Nanobody substitutions against a molybdopterin synthase sulfur carrier subunit

The target is the molybdopterin synthase sulfur carrier subunit from Burkholderiales: MQVNLRFFASLREALGAQRQLELPEGATVAQARQTLIDLGDPYASVLAADRAVRAALNQQVCEGGAILSHGDELAFFPPVTGG

The starting binder is a nanobody, numbered sequentially along its chain: EVQLVESGGGVVQPGGSLRLSCAASGFTFSDYMMSWVRQAPGKGPEWVSSILDDADFTLYADSVKGRFTISRDNSKNTLYLQMNSLRPEDTALYYCAKESDEIGGPGFYSSQGTLVTVSS

Folding the sequences together gives this model.
Amino acid sequence: MQVNLRFFASLREALGAQRQLELPEGATVAQARQTLIDLGDPYASVLAADRAVRAALNQQVCEGGAILSHGDELAFFPPVTGG
Amino acid sequence: EVQLVESGGGVVQPGGSLRLSCAASGFTFSDYMMSWVRQAPGKGPEWVSSILDDADFTLYADSVKGRFTISRDNSKNTLYLQMNSLRPEDTALYYCAKESDEIGGPGFYSSQGTLVTVSS
């Protein structure tokens, strides 16, 4: 299945504004992030598992366990709350 | 120096509307994700809404979805929150927030905020 990725703010500067990503059927948001990391830099360094990165699925904030469907829009962006 | 100045708060009856504004300076406003965060009396901060550097990409907490609309005017360095169908539980001090300059860093909040009171 194919998912439409968007990168915002400082992530957009590092990774570009958007791309498509092919994933197995039933993949999660966490698996999409890991697949990007597995492509290597700049994805690996920017999206590394220890970095605070938030996600939204079809413009709704989501957790890593959310299930993706073909044609979904998946956005990654920095955290919205300081702390 | 980054400055965020909120305005537009006030006292309104349930079902009423208010429009909040946030004037931003000291940074390139159009490059940053902006958010509204609220703090009710005696509670911790609650994220309300965000607008990404693509102004058509907006995010809402479930509690406000369908009632609140976030927007931005990059030519005026101003963030907005249109609040409709206000409820007593929306009573809070509302802050605008700028994302961190560093990936994963803490965001910037003003110290003031603008008070919204929803009461009959």

All structures and binding outcomes here are computed predictions, not measurements.

The first candidate changes binder phenylalanine 108 to tryptophan. Phe108 has no stable contact with the target, and the result is predicted parity in affinity. Trp108 finds no lasting partner either, which probably explains why the larger ring matters little, although binder Asp53 loses contact with target Phe8. The starting design remains the parent sequence, on which the next candidate is built.

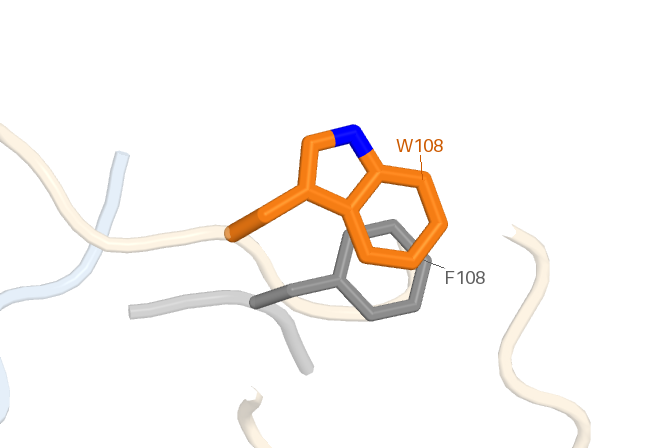
Phenylalanine 108 to tryptophan, old side chain gray and new orange, with no target residue (blue in close-ups) near enough to draw. Here and below, any dashes link polar atoms that lie close in one sampled model; only those that persist from model to model count as bonds in the text.

The second candidate combines leucine 52 to methionine, phenylalanine 57 to tyrosine and phenylalanine 108 to tryptophan. Leu52 lies against target Phe8 and Phe77, while Phe57 meets target Phe8, Ala56, Gln59, Glu73 and Ala75. This variant is predicted to bind more strongly than the parent sequence, and all three substitutions are carried forward.

Met52 keeps both aromatic partners, Tyr57 keeps target Phe8, Gln59 and Ala75, and Trp108 still has no stable contact. Binder Ile103 also gains target Ser10. Flexible methionine may fit the two rings better, but this comparison cannot credit any one substitution.

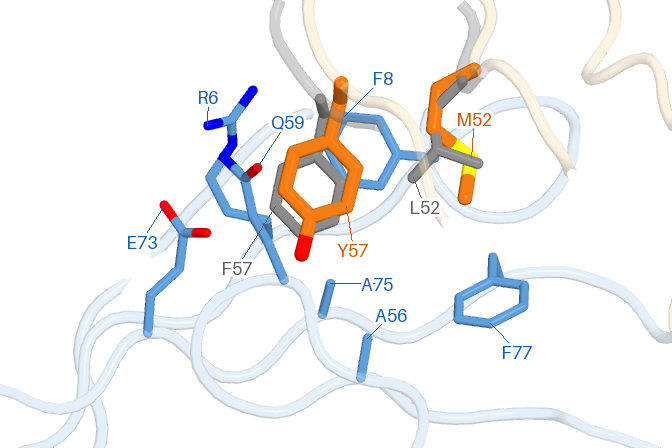
Leucine 52 to methionine and phenylalanine 57 to tyrosine, with target Phe8, Gln59, Ala75 and Phe77.

Next comes aspartate 31 to serine, where Asp31 only grazes target Ala9 and Arg12. In comparison to the parent sequence, this binder shows essentially no change in predicted affinity, and the substitution is not kept. Ser31 brushes Ala9 alone, suggesting that the aspartate gains little from the nearby arginine's charge.

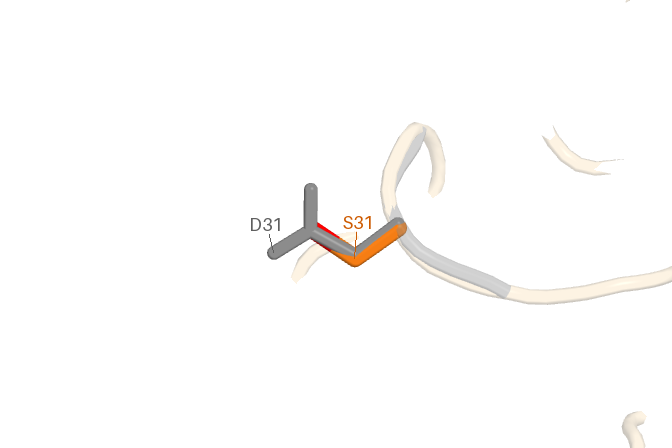
Aspartate 31 to serine, with no target residue close enough to draw.

Leucine 59 to histidine alters a side chain that sits among target Ala56, Gln59, Val61 and Phe77. It makes predicted binding far weaker, and the parent sequence stands. The complex cannot be modeled reliably, so the new contacts are unknown. A polar ring is plausibly a poor match for this largely hydrophobic patch.

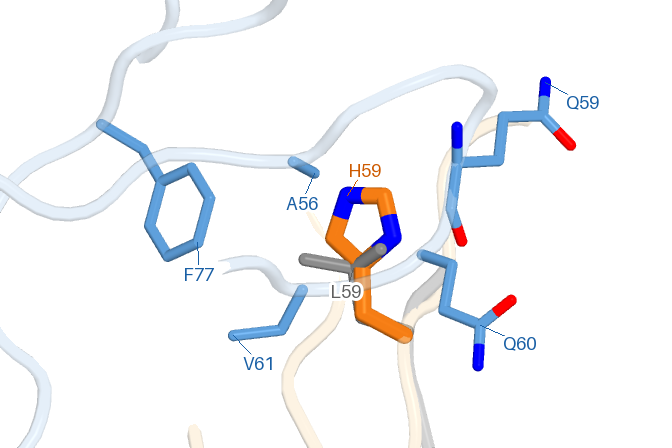
Leucine 59 to histidine, with target Ala56, Gln59, Val61 and Phe77.

Isoleucine 103 to histidine replaces a residue that rests on target Ser10, Leu11 and Val46 and hydrogen bonds through its backbone to target Arg51. The prediction is an improvement, and this candidate becomes the parent sequence. His103 only skims Arg51, while binder Asp53 takes over from binder Glu99 in packing against target Ala9. With position 103 touching less of the target, the contacts do not explain the gain.

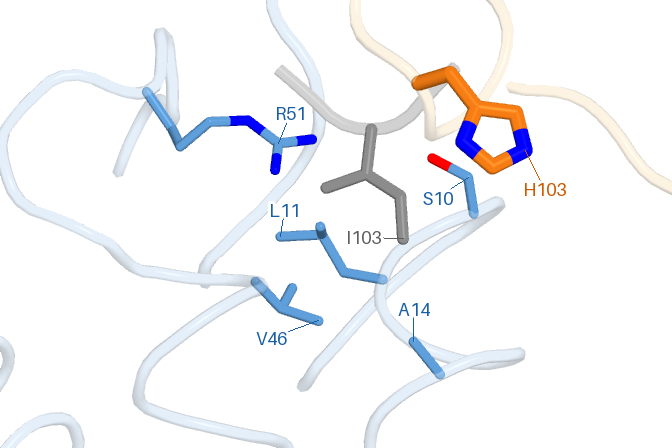
Isoleucine 103 to histidine, with target Ser10, Leu11, Val46 and Arg51.

The sixth candidate joins tyrosine 57 to isoleucine, leucine 59 to isoleucine and glutamate 99 to valine. Tyr57 and Leu59 cover the target surface around Phe8, Gln59 and Val61. Glu99 hydrogen bonds to the backbone and side chain of target Ser10 and touches target Pro78. The combination seems highly unfavorable to modeled binding and is dropped. No dependable arrangement of the complex emerges. Valine cannot replace those hydrogen bonds, and three beta-branched side chains may fit badly, but their effects cannot be separated.

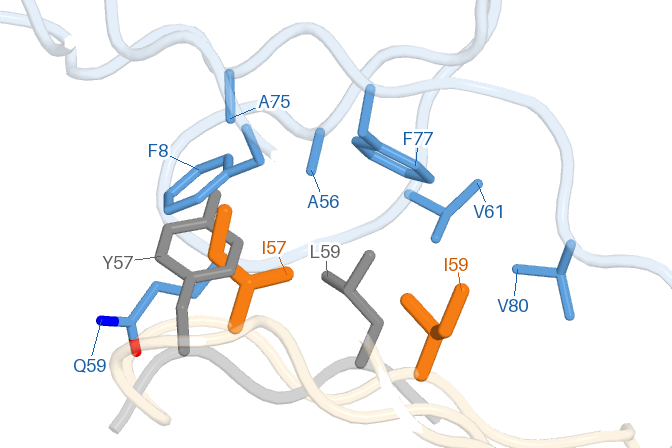
Tyrosine 57 to isoleucine and leucine 59 to isoleucine, with target Phe8, Gln59, Val61 and Phe77.

Another candidate carries aspartate 53 to glycine, tyrosine 57 to phenylalanine and glutamate 102 to aspartate. Asp53 forms a salt bridge with target Arg12 and a hydrogen bond to the backbone of target Ala9. Tyr57 contacts target Phe8, Gln59 and Ala75, and the Glu102 backbone bonds to target Arg51. The result is a large predicted loss of affinity, so none is kept. The binder's placement is uncertain. Removing the Asp53 carboxylate is one possible cause, though it is not isolated here.

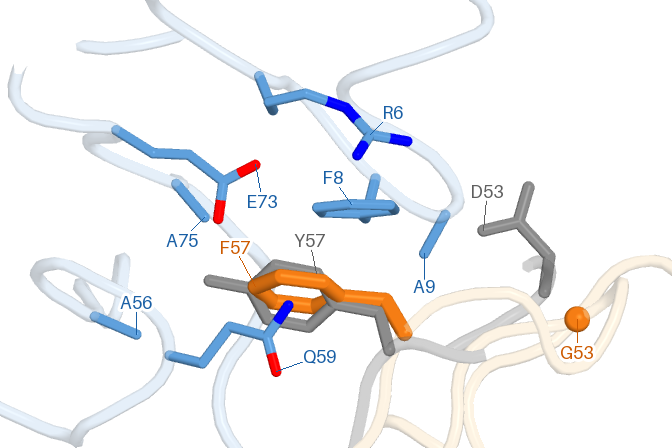
Aspartate 53 to glycine and tyrosine 57 to phenylalanine, with target Phe8, Ala9, Gln59 and Ala75.

Aspartate 53 to glutamine changes only that partner of target Ala9 and Arg12. The variant is expected to bind more weakly than the parent sequence and is set aside. Gln53 has just a glancing contact with Arg12. Binder Asp54 also loses target Phe8, and binder Glu99 trades target Pro78 and its bond to the Ser10 side chain for contact with Ala9. A longer, neutral amide apparently cannot reproduce the aspartate's charge pairing and geometry.

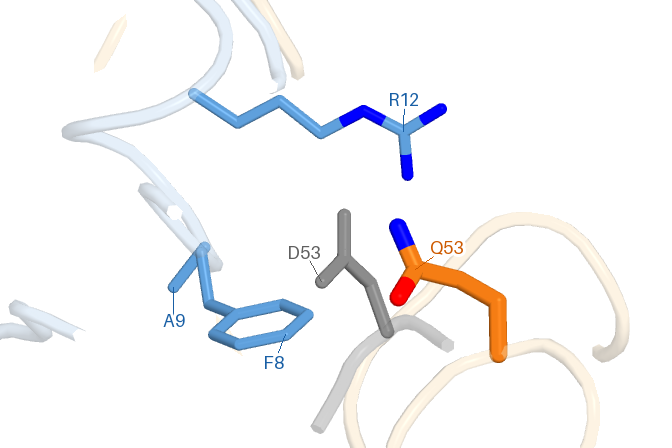
Aspartate 53 to glutamine, with target Phe8, Ala9 and Arg12.

The ninth candidate has aspartate 53 to threonine, glutamate 102 to aspartate and tyrosine 109 to phenylalanine. On the target, Asp53 holds Ala9 and Arg12, Glu102 holds Arg51, and Tyr109 lies against Thr81 and Gly83. Compared with the parent sequence, this binder shows a computed loss of affinity and is not retained. Thr53 hydrogen bonds to Arg12, Asp102 has no lasting contact, and Phe109 meets target Thr81 and Gly82. A neutral hydrogen bond may be a poor exchange for the salt bridge, although the other substitutions could contribute.

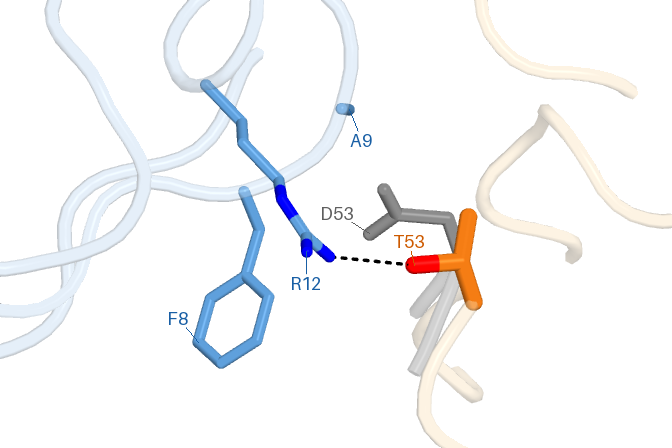
Aspartate 53 to threonine, with target Phe8, Ala9 and Arg12.

Methionine 52 to phenylalanine, aspartate 54 to tyrosine and histidine 103 to tryptophan are tried together. Met52 touches target Phe8 and Phe77, Asp54 touches Phe8 and forms a salt bridge with target Arg6, and His103 grazes target Arg51. The set makes predicted binding weaker and is discarded.

Phe52 keeps the same partners, Tyr54 reaches target Phe8, Arg12 and Ala17, and Trp103 covers target Ser10, Leu11, Val46 and Arg51. However, the Arg6 salt bridge disappears, as does the bond from binder Glu99 to the Ser10 side chain. The added aromatic packing perhaps fails to repay these polar losses.

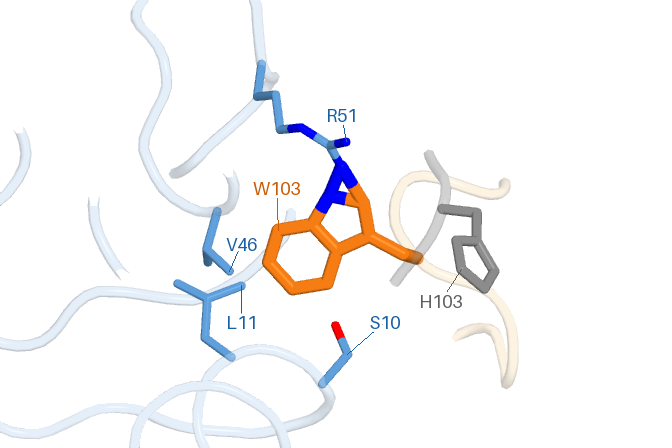
Histidine 103 to tryptophan, with target Ser10, Leu11, Val46 and Arg51.

Tyrosine 32 to lysine changes a residue with no persistent target contact. The prediction is a large improvement, and Lys32 enters the parent sequence. The lysine only brushes target Ala9, binder Asp31 now lies near the like charge of target Glu13, and binder Trp47 loses target Val80. These contacts do not account for the gain. A positive charge might ease the approach to Glu13, but no salt bridge is seen.

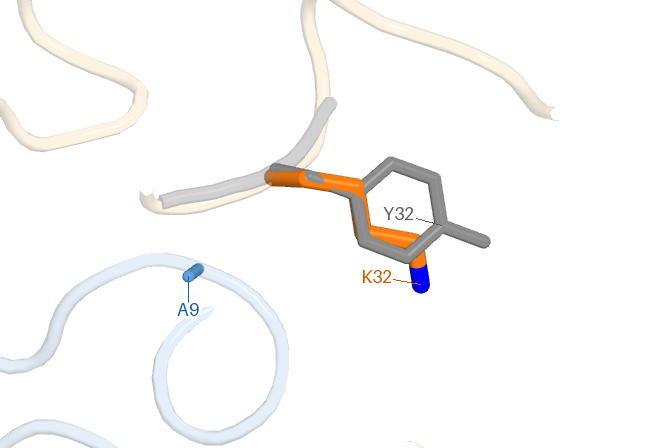
Tyrosine 32 to lysine, with target Ala9.

Aspartate 53 to isoleucine returns to the residue that links target Arg12 and the Ala9 backbone. Placed in the parent sequence, it appears very unfavorable to predicted binding and is not adopted. Ile53 scarcely reaches Arg12, and binder Glu99 ends up near the negative charge of target Glu13. A hydrocarbon side chain can supply neither the salt bridge nor the hydrogen bond, which likely explains the loss.

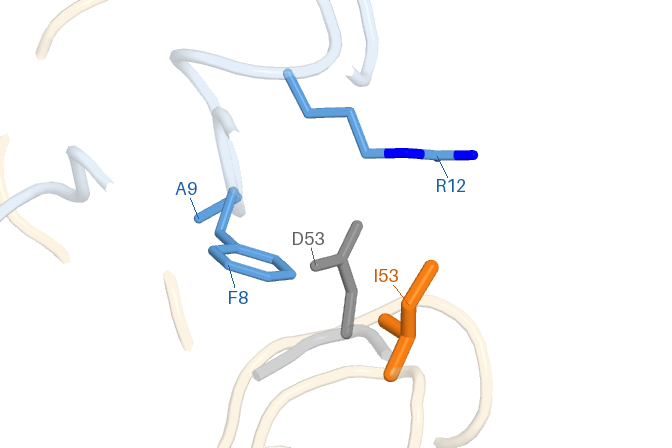
Aspartate 53 to isoleucine, with target Phe8, Ala9 and Arg12.

The thirteenth candidate combines methionine 52 to valine, tyrosine 57 to asparagine and serine 100 to histidine. Met52 and Tyr57 share target Phe8, while Ser100 sits against target Pro79, with a hydrogen bond between their backbones. Predicted affinity falls steeply, leaving the parent sequence unchanged. There is no trustworthy model of the new contacts. Smaller side chains may uncover Phe8, or histidine may crowd Pro79.

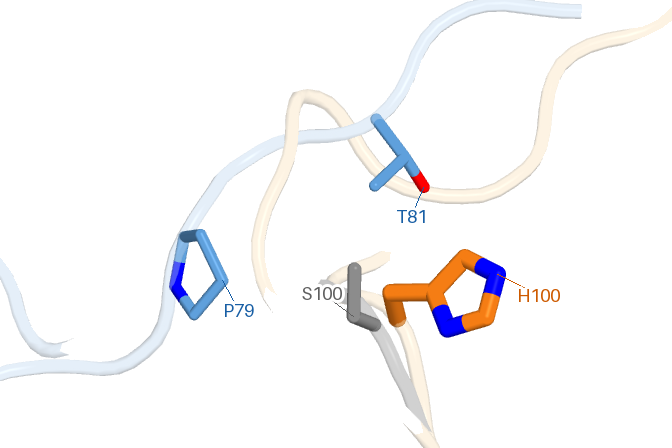
Serine 100 to histidine, overlaid on the parent's pose, with target Pro79 and Thr81.

Tyrosine 57 to isoleucine is next accompanied by glutamate 99 to arginine and serine 100 to lysine. The original residues engage the target around Phe8, Ser10 and Pro79, respectively. This variant is predicted to bind far more weakly than the parent sequence, and it goes no further. Its position on the target is unresolved. Losing the aromatic ring and adding two long, positive side chains could each disturb the fit.

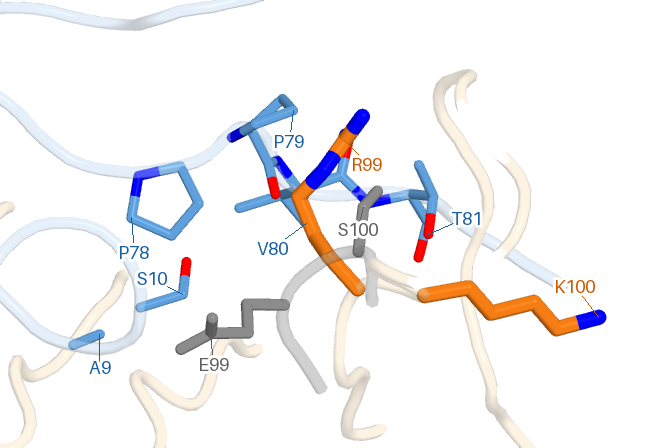
Glutamate 99 to arginine and serine 100 to lysine, overlaid on the parent's pose, with target Ser10, Pro78 and Pro79.

Leucine 59 to glycine revisits the contact with target Ala56, Gln59, Val61 and Phe77. Relative to the parent sequence, the binder shows a large loss of computed affinity, so leucine stays. No reliable complex is obtained. Glycine has no side chain to cover this hydrophobic patch and may also loosen the binder's backbone.

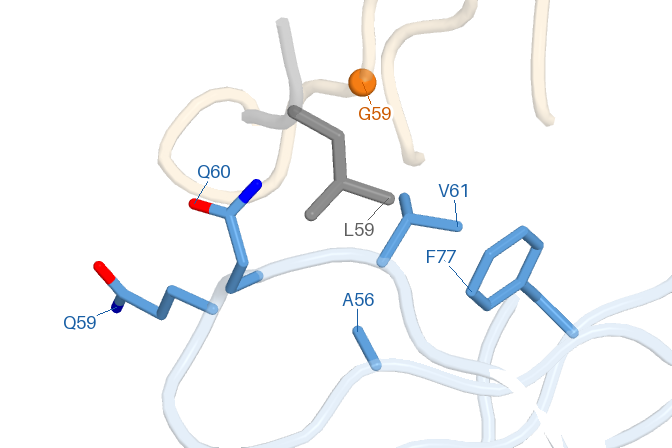
Leucine 59 to glycine, with target Ala56, Gln59, Val61 and Phe77.

Tyrosine 57 to phenylalanine restores the starting residue where Tyr57 meets target Phe8, Gln59 and Ala75. It makes modeled binding weaker, and tyrosine is retained. Phe57 touches the same residues, so the contacts do not explain the difference. The comparison does isolate the hydroxyl group, which may suit the polar surroundings of target Gln59 and Glu73.

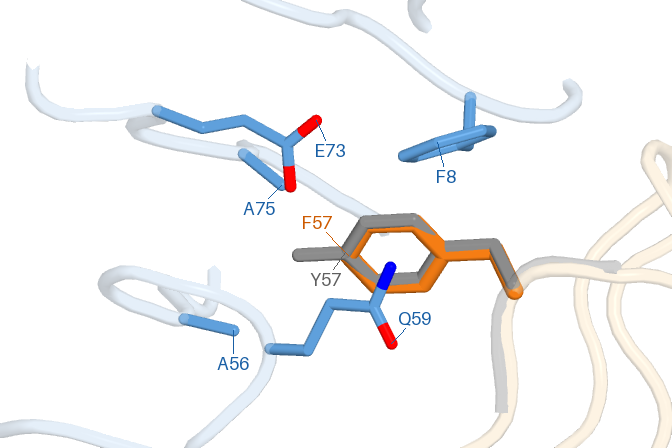
Tyrosine 57 to phenylalanine, with target Phe8, Gln59, Glu73 and Ala75.

Glutamate 99 to methionine replaces the residue that hydrogen bonds to target Ser10 and leans on target Pro78. The prediction is a major setback, and the substitution is dropped. Met99 touches target Val80 instead, while binder Met33 loses Pro78 and binder Ser35 loses Val80. Methionine has similar reach but is a poor hydrogen bond acceptor, suggesting that the site needs the carboxylate.

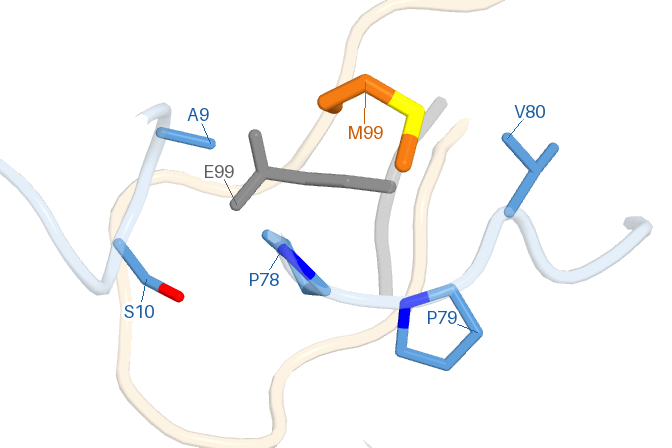
Glutamate 99 to methionine, with target Ser10, Pro78 and Val80.

Leucine 59 to valine shortens the side chain facing target Ala56, Gln59, Val61 and Phe77. It seems unfavorable to predicted binding and is not kept. Val59 retains Gln59 and Val61 but loses Ala56 and Phe77, and binder Ser100 loses its backbone bond to target Pro79. New hydrogen bonds from binder Asp62 and Lys65 to target Gln60 evidently do not compensate. Valine is hydrophobic but probably too short.

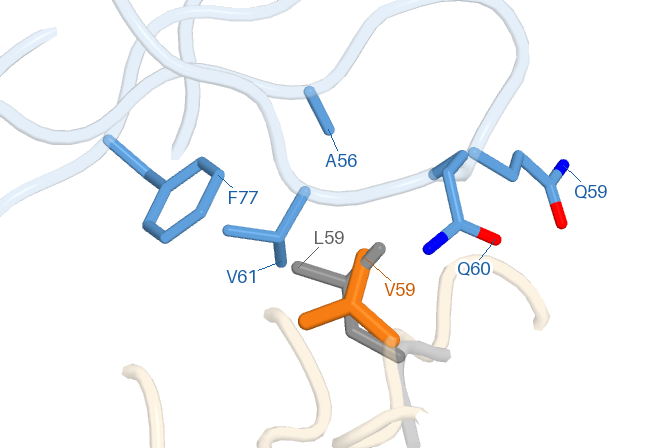
Leucine 59 to valine, with target Ala56, Gln59, Val61 and Phe77.

The best design overall carries Lys32, Met52, Tyr57, His103 and Trp108. Its interface is modeled with confidence, and it is predicted to bind far better than the starting nanobody.

Its sequence is: EVQLVESGGGVVQPGGSLRLSCAASGFTFSDKMMSWVRQAPGKGPEWVSSIMDDADYTLYADSVKGRFTISRDNSKNTLYLQMNSLRPEDTALYYCAKESDEHGGPGWYSSQGTLVTVSS

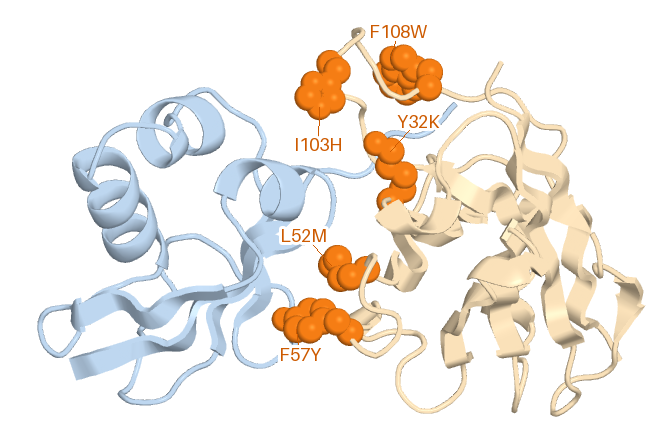
The final complex, with the target pale blue, the binder pale orange and side chains that differ from the start as orange spheres.

The predictions favor a binder that covers the target's strand residues Phe8, Ala56, Ala75 and Phe77 with well-fitted hydrophobic and aromatic side chains. Binder Met52, Tyr57 and Leu59 do this, with tyrosine preferred to phenylalanine at 57 and leucine preferred to valine, glycine or histidine at 59. Binder Met33 extends the cover to target Pro78 and Val80.

Around that patch, they favor specific polar partners: binder Asp53 for target Arg12 and the Ala9 backbone, and binder Glu99 for target Ser10. Binder Asp54 and Ser100 pair with target Arg6 and Pro79, though neither is tested alone. Lysine at binder position 32 and histidine at 103 are also favored, for reasons the contacts leave open. The substitutions to avoid, on these predictions, are those that shrink Leu59 or make it polar, remove the Tyr57 hydroxyl, or give up the carboxylates at 53 and 99.